# Side-chain changes in a minibinder against a Bacillus thuringiensis phage protein

Target, a phage protein from Bacillus thuringiensis: MQNTKEFTKFELTAEAGTQSYKGILKFQDLKSAMEYAYNRAWNLYGEAASNGQFPTIFDYYEKGMTYEEAIDAFTKSMRENVKYTAVPCE

Starting minibinder: QKRFAKLSKSVRKRFRELAEETYKALLENGGKLKNMPEEQMEELIKKLEDLLEENAEDIADGFDFDFEGMPTKARLKKLMWAAHHFGYSDND

The predicted pose of the binder on its target:
């Protein structure tokens, strides 16, 4: 019996504002697929913010937030405004 | 296929340091990006882009930095966002 790593196909989606991603990729497990989908969503959020759909990190700084406060506010807004999924598929 | 890789602690620290440098530059300009000289923005952009290029194999897939024709402010905003992501991200 051969003991090998097997990759499973996952249908991935990520959305932020008008930005979206959809793809089918192979990963070893759900955790890996979800991490990839999350990073796609992160990137899409950055693109959407650059297009004016969400506050950028500089917008928080310019409101007078400290470095750490702005990070927290930006991260919270990103989490509230992105969607991402990874679902096993054939 | 390339995927995001877990960045080392030293690389993440470098991203945090550049993000803090950018924040300090903002404060030097009255806390307003519109007041930051273009040359200063371009210097920060180059540092951030160089660090991203040094680590491109670990972060290239799914992260798009091609802003051809993008105004300098928009590039700095996106790069600062990337620095926060990689400097404070824990992908475990």
């Amino acid at each position: 019996m051969q003991n090998t790593k097997e990759f499973t196909k996952f249908e991935l989606t990520a959305e932020a504002g008008t930005q979206s991603y959809k793809g089918i990729l192979k990963f070893q497990d759900l955790k890996s697929a979800m991490e990839y989908a999350y990073n796609r969503a992160w990137n899409l959020y950055g693109e959407a913010a650059s297009n004016g759909q969400f506050p950028t990190i500089f917008d928080y700084y310019e409101k007078g937030m400290t470095y750490e406060e702005a990070i927290d506010a930006f991260t919270k807004s990103m989490r509230e405004n992105v969607k991402y999924t990874a679902v096993p598929c054939e | 296929q390339k995927r995001f890789a877990k960045l080392s602690k030293s690389v993440r620290k470098r991203f945090r340091e550049l993000a803090e440098e950018t924040y300090k530059a903002l404060l030097e300009n009255g806390g307003k990006l519109k007041n930051m000289p273009e040359e200063q923005m371009e210097e920060l952009i180059k540092k951030l882009e160089d660090l991203l290029e040094e680590n491109a194999e670990d972060i290239a897939d799914g992260f798009d930095f091609d802003f051809e024709g993008m105004p300098t402010k928009a590039r700095l905003k996106k790069l600062m966002w990337a620095a926060h992501h990689f400097g404070y991200s824990d992908n475990d």

All structures and binding changes described here were predicted by a computational model, and none was measured.

## p.Trp81Ser

The first mutant put serine in place of Trp81, which sat in the binder's third helix against target Trp42, Asn43, Gly46 and Phe74. Predicted affinity was much higher, and this became the incumbent.

Serine only grazed target Gly46 and Phe74. Binder His85 switched a hydrogen bond from target Trp42 to Asn43, and binder Ser89 settled against that tryptophan. The bulky indole had probably crowded the site, so removing it let the neighbors fit better.

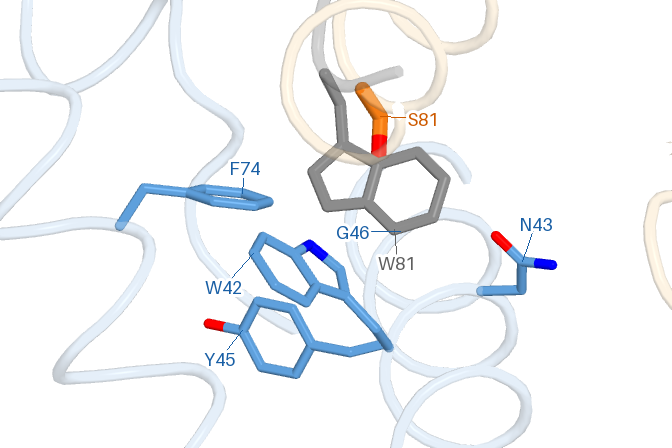
p.Trp81Ser with target Trp42, Asn43, Gly46 and Phe74, showing the old side chain in gray, the new in orange and target residues in blue. These views use one predicted model apiece and draw its polar contacts as dashes; some don't hold up in repeat predictions, and the text doesn't count them.

## p.Phe4Trp and p.Gly31Leu

Two binder loop residues were enlarged: Phe4, which rested on target Asn39, and Gly31, which skimmed target Glu62. The pair came out far behind in the prediction.

Tryptophan lay against target Tyr36 instead, leucine made only glancing contacts, and the backbone of binder Gly62 lost its hydrogen bond to target Asn43. Either the added bulk or the loss of a flexible glycine could have been responsible.

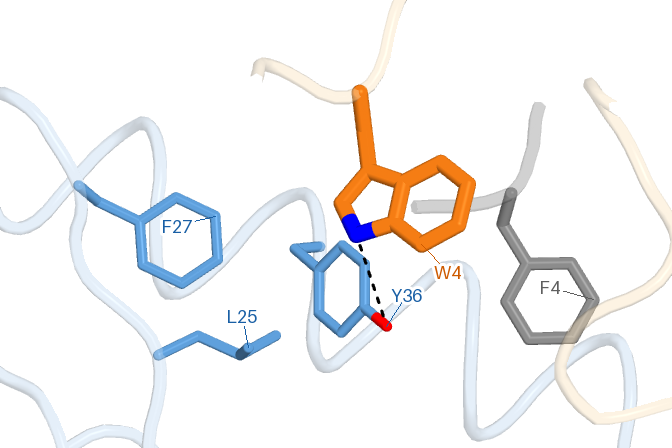
p.Phe4Trp near target Leu25, Phe27 and Tyr36, with the old binder laid onto the new pose.

## p.Tyr88Val

Binder Tyr88, in the third helix, lay against target Tyr67 and Ile71 and hydrogen-bonded to the former. Changing it to valine was computed to be unfavorable.

Valine still reached target Ile71 but not Tyr67, and the bond from binder Gly62 to target Asn43 disappeared. A short aliphatic group apparently could not replace a ring that offered both a broad surface and a hydroxyl.

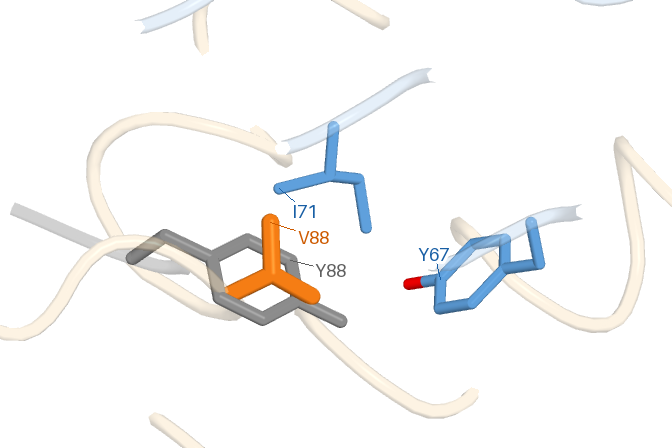
p.Tyr88Val beside target Tyr67 and Ile71.

## p.Ala5Lys

Lysine replaced Ala5, a binder loop residue with no persistent contact to the target. The mutant scored below the incumbent.

The lysine only brushed target Glu35, forming no salt bridge, while binder Ser89 came away from target Trp42. An opposite charge nearby evidently did not guarantee a useful pairing.

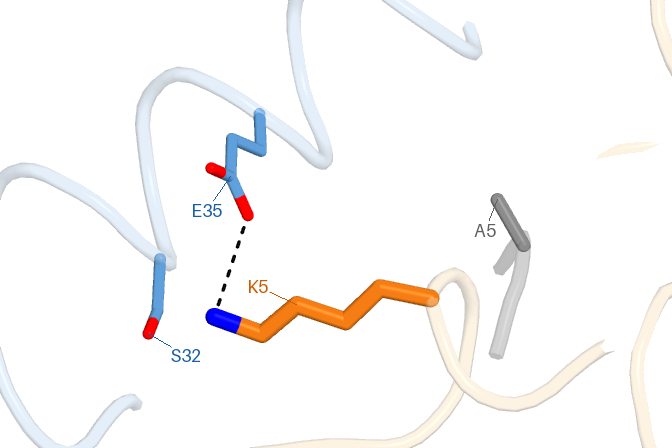
p.Ala5Lys near target Ser32 and Glu35, with the old binder laid onto the new pose.

## p.Leu33Ala and p.Asp61Gly

This mutant trimmed two binder loop residues. Leu33 had leaned on target Phe58, with its backbone hydrogen-bonded to target Glu62, and Asp61 had hydrogen-bonded to target Tyr36. The predicted effect was strongly negative.

The model could not place the binder reliably, so no new contacts could be assigned. Lost hydrophobic cover and a looser loop were both plausible causes.

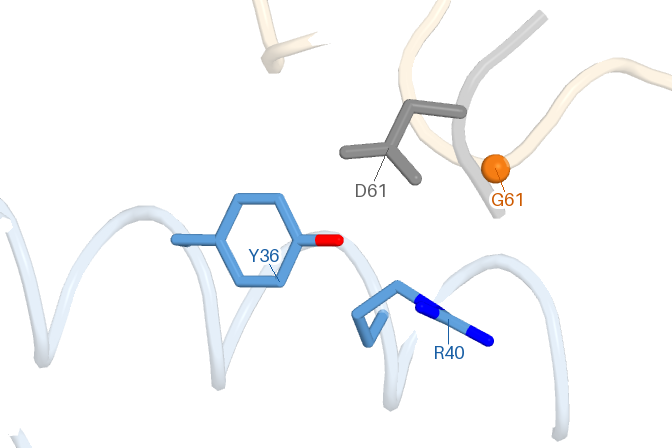
p.Asp61Gly near target Tyr36 and Arg40, with the mutant laid onto the earlier design's pose.

## p.Ala5Val

Binder Ala5, which had no regular partner on the target, was next changed to valine. Predicted affinity was lower.

Valine found no lasting partner either, so the contacts did not explain the result. Together with the lysine mutant, it suggested that this loop position preferred a small residue.

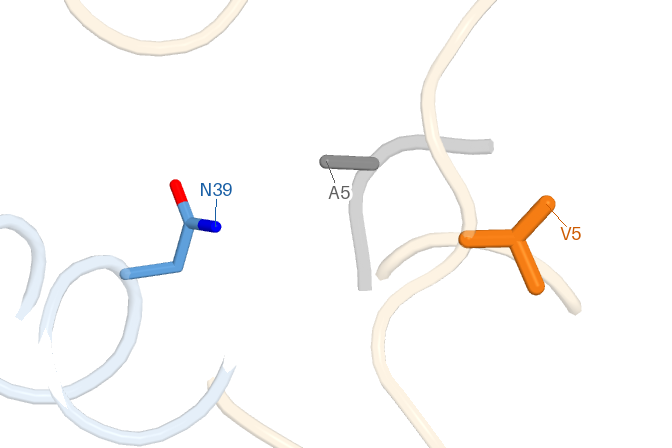
p.Ala5Val near target Asn39.

## p.Tyr23Met

In the binder's first helix, Tyr23 nestled against target Tyr61, Thr66 and Tyr67. With methionine there, the design scored far below the incumbent.

Methionine touched target Ile57, Phe58, Tyr61 and Tyr67, but binder Asp61 and Gly62 lost their hydrogen bonds, and binder Met80 left target Ile57. A rigid ring may have seated the binder among the target's tyrosines in a way that a flexible chain could not.

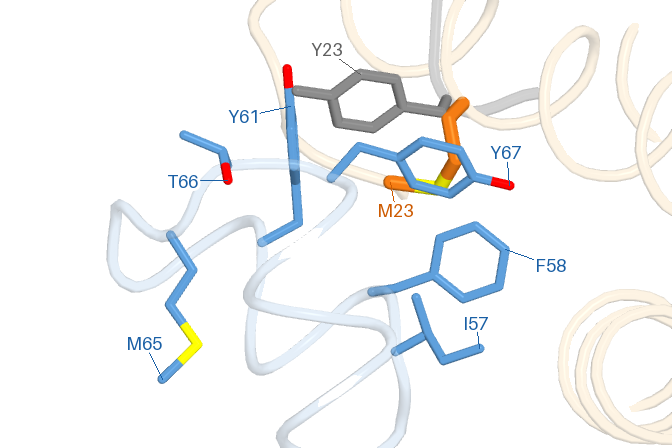
p.Tyr23Met among target Ile57, Phe58, Tyr61, Met65, Thr66 and Tyr67.

## p.Gln1Lys and p.Leu76Pro

Binder Gln1, lightly touching target Lys26, became lysine, while Leu76, which bore on target Phe58 from the third helix, became proline. Together they were computed to be highly unfavorable.

No dependable binding arrangement emerged. Proline lacks the amide hydrogen that helical bonding needs, making it the likelier culprit, although neither change was tested alone.

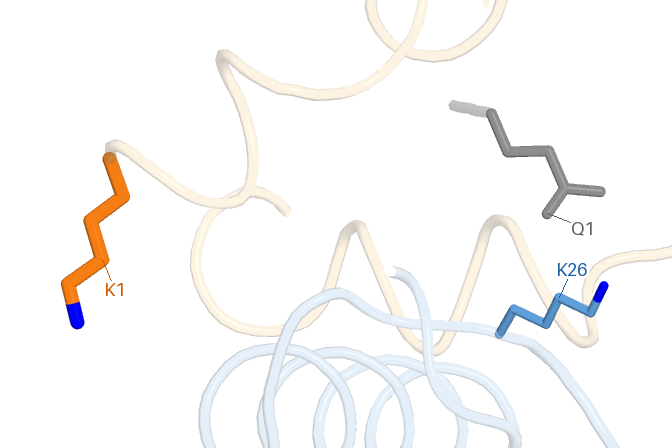
p.Gln1Lys near target Lys26, with the mutant laid onto the earlier design's pose.

## p.Arg3Tyr

Tyrosine replaced binder Arg3, a loop residue that stretched across target Leu25, Phe27 and Tyr36. Predicted affinity was essentially unchanged, and the incumbent was kept.

The tyrosine lay on target Phe7 instead, and binder Asp61 lost its hydrogen bond to target Tyr36. This end of the binder seemed able to trade one resting place for another.

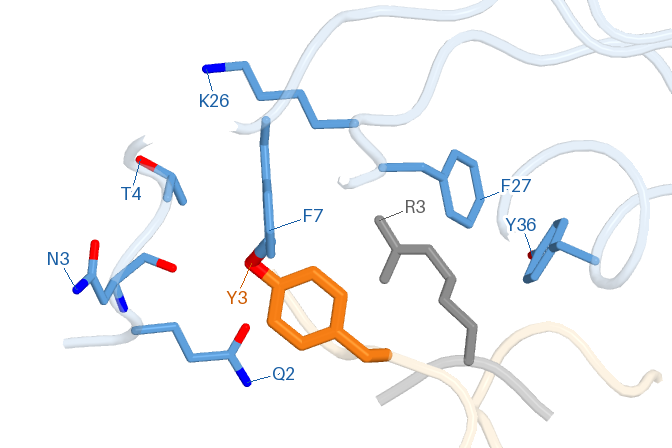
p.Arg3Tyr with target Phe7, Lys26, Phe27 and Tyr36.

## p.His85Leu

From the third helix, binder His85 hydrogen-bonded to target Asn39 and Asn43 and pressed against Asn39 and Trp42. The leucine mutant came out far behind in the prediction.

Only the contact with target Trp42 survived. Leucine's side chain can neither donate nor accept hydrogen bonds, so it probably left the target's asparagine amides poorly satisfied.

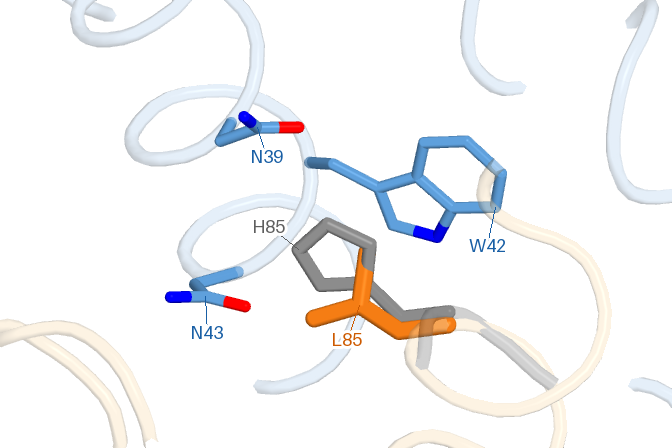
p.His85Leu facing target Asn39, Trp42 and Asn43.

## p.Ala74Gln

Binder Ala74, also in the third helix, made no sustained contact with the target and was lengthened to glutamine. The predicted effect was positive, and the mutant became the incumbent, with Ser81 retained.

Glutamine reached target Ser50 and hydrogen-bonded to target Asn51. Its length and terminal amide apparently extended the interface onto a polar patch beyond alanine's reach.

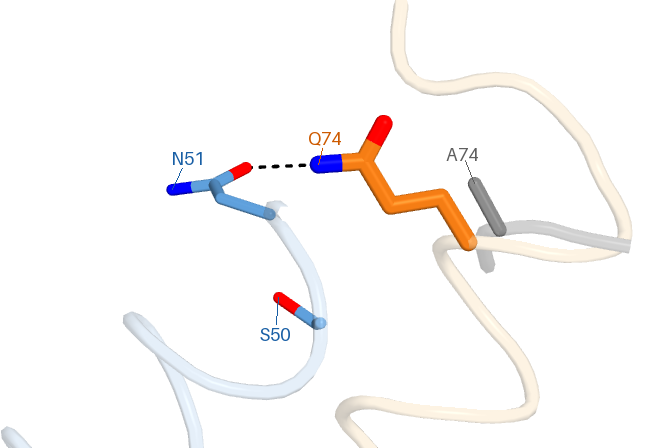
p.Ala74Gln beside target Ser50 and Asn51.

## p.Ala5Ile and p.Tyr88Arg

Isoleucine replaced the unengaged binder Ala5, and arginine replaced Tyr88, the partner of target Tyr67 and Ile71. This combination scored below the incumbent.

Isoleucine stayed unengaged, while arginine left both of tyrosine's partners and merely skirted target Tyr38, Asn39 and Trp42. Single changes at each position had already lowered predicted affinity, so both may have contributed.

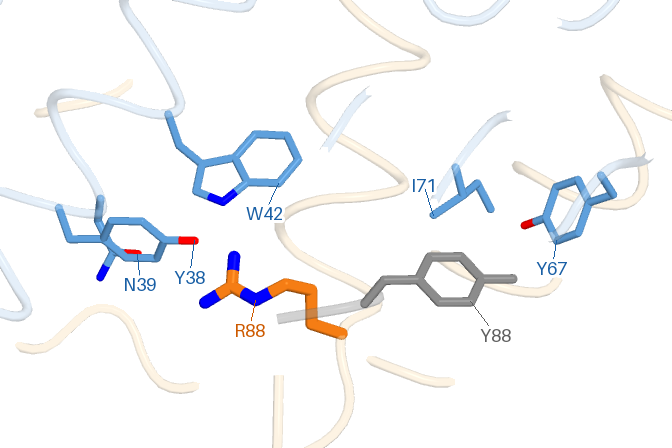
p.Tyr88Arg with target Tyr38, Asn39, Trp42, Tyr67 and Ile71.

## p.Gln1Met and p.Glu20Ile

Two polar binder residues became hydrophobic: Gln1, at the fringe of target Lys26, and Glu20, which lay against target Tyr67 from the first helix. Predicted affinity was much lower.

Methionine held no stable contact, isoleucine kept the one with target Tyr67, and binder His85 lost its hydrogen bond to target Asn43. These modest shifts did not account for so large a drop or show which change caused it.

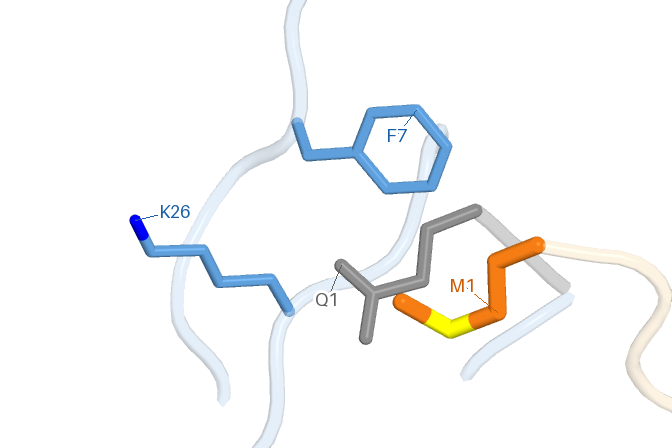
p.Gln1Met near target Phe7 and Lys26.

## p.Tyr23Met and p.Ser89Phe

Methionine again replaced binder Tyr23, then in contact with target Tyr61 and Tyr67. Alongside it, phenylalanine replaced Ser89, a loop residue just within reach of target Trp42. The pair was computed to be unfavorable.

Methionine kept both tyrosine contacts and added target Phe58, and phenylalanine met target Asn39, but binder Tyr88 lost its hold on target Tyr67. The deficit was smaller than with p.Tyr23Met alone, yet the incumbent had changed in between, so phenylalanine could not safely be credited.

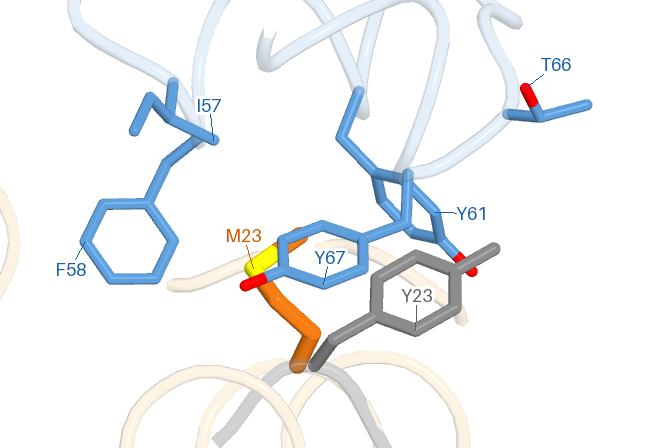
p.Tyr23Met with target Ile57, Phe58, Tyr61, Thr66 and Tyr67.

## p.Lys77Glu

This change reversed the charge of binder Lys77, which ran from the third helix along target Ser50, Thr56 and Phe58. The predicted effect was strongly negative.

Glutamate retained target Thr56 and Phe58 but missed Ser50, and binder His85 lost its bond to target Asn43. Lysine had formed no salt bridge, so its reach may have mattered as much as its charge.

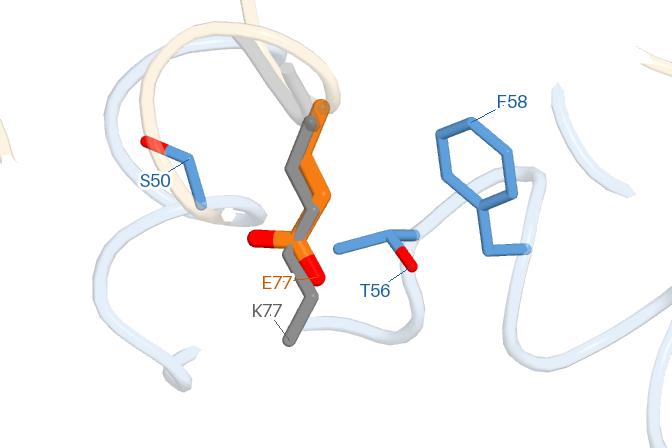
p.Lys77Glu beside target Ser50, Thr56 and Phe58.

## p.Lys77Gly

The same lysine, spanning target Ser50, Thr56 and Phe58, was then reduced to glycine. This mutant scored far below the incumbent.

Only a faint contact with target Phe58 remained, and binder His85 again parted from its hydrogen bond with target Asn43. Both substitutions were consistent with a need for lysine's long side chain, and glycine may also have weakened the helix.

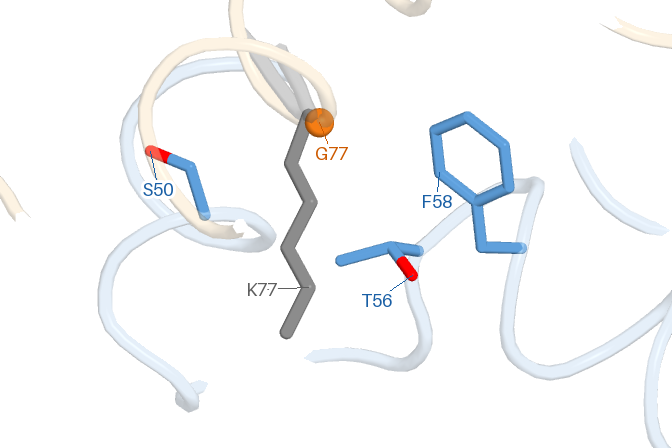
p.Lys77Gly near target Ser50, Thr56 and Phe58.

## p.Leu26Glu

Binder Leu26, in the first helix, covered target Phe58 and Tyr61 before being changed to glutamate. The result came out far behind in the prediction.

Glutamate stayed on target Phe58 but left Tyr61 and approached the like charge of target Glu62. Binder Asp61 and His85 also lost hydrogen bonds. Repulsion, along with the cost of putting a carboxylate on an aromatic patch, was the likely reason.

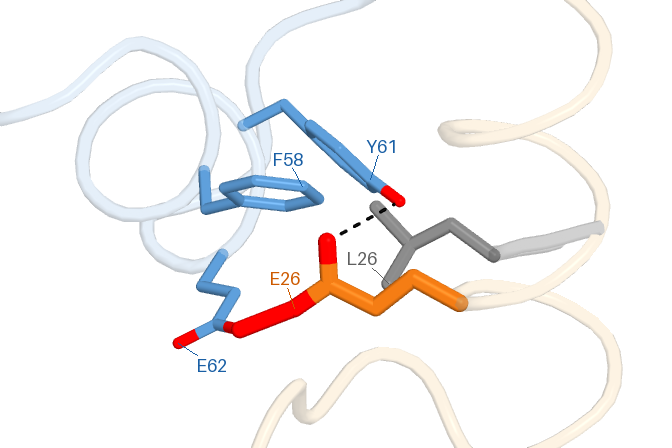
p.Leu26Glu with target Phe58, Tyr61 and Glu62.

## p.Arg3Glu and p.Lys78Arg

Glutamate replaced binder Arg3, then resting on target Phe27, and arginine replaced Lys78, which formed a salt bridge from the third helix to target Glu47. Predicted affinity was higher, and both changes entered the incumbent.

Arginine kept the salt bridge, lay along target Gly46 and Ser50, and hydrogen-bonded to target Asn43, while binder His85 lost its own bond to that asparagine. Glutamate hardly reached target Tyr36, but binder Lys2 took over the Phe27 contact. The guanidinium's ability to serve several partners offered a plausible explanation, though the two changes were never separated.

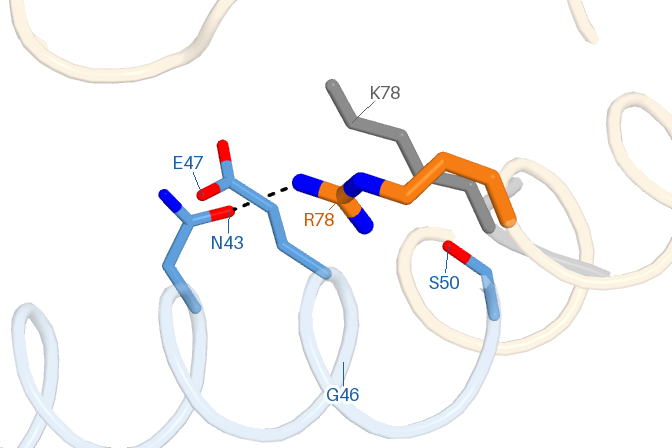
p.Lys78Arg with target Asn43, Gly46, Glu47 and Ser50.

## The resulting design and what the predictions favored

The best design carried p.Arg3Glu, p.Ala74Gln, p.Lys78Arg and p.Trp81Ser. It came out far ahead of the start in the prediction, and its interface was modelled with confidence.

Final sequence: QKEFAKLSKSVRKRFRELAEETYKALLENGGKLKNMPEEQMEELIKKLEDLLEENAEDIADGFDFDFEGMPTKQRLKRLMSAAHHFGYSDND

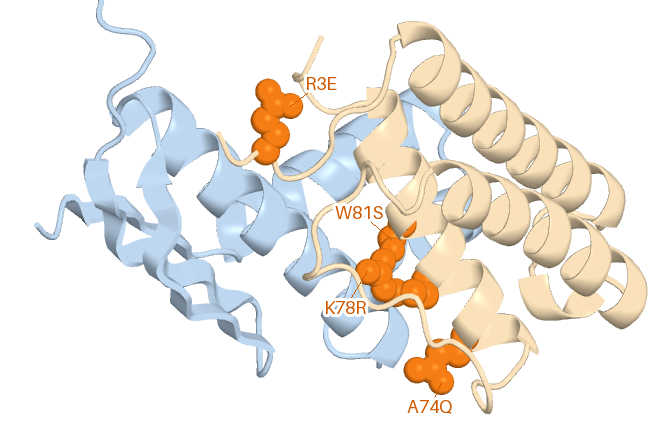
The whole final complex, with the target pale blue, the binder pale orange and side chains that differ from the start as orange spheres.

The predictions favored aromatic and hydrophobic cover for target Phe58, Tyr61, Tyr67 and Ile71. Binder Tyr23, Leu26 and Tyr88 supplied it, and the long chain of Lys77 stretched from target Phe58 to Ser50. Binder Leu33 and Leu76 also bordered that phenylalanine, but were changed only in double mutants.

Along the target helix from Asn39 to Asn51, the predictions favored well-sized polar side chains on the binder: a small residue at 81, a hydrogen-bonding histidine at 85 and a glutamine at 74. Arginine at 78, facing target Glu47, belonged to a favorable pair, and position 3 appeared tolerant.

The things to avoid, by these predictions, were tryptophan at binder position 81, larger residues at 5, an acid at 26 beside target Glu62, and the loss of the tyrosine rings, His85 or Lys77. On weaker evidence, so were proline in the third helix and trimming Leu33 and Asp61 together.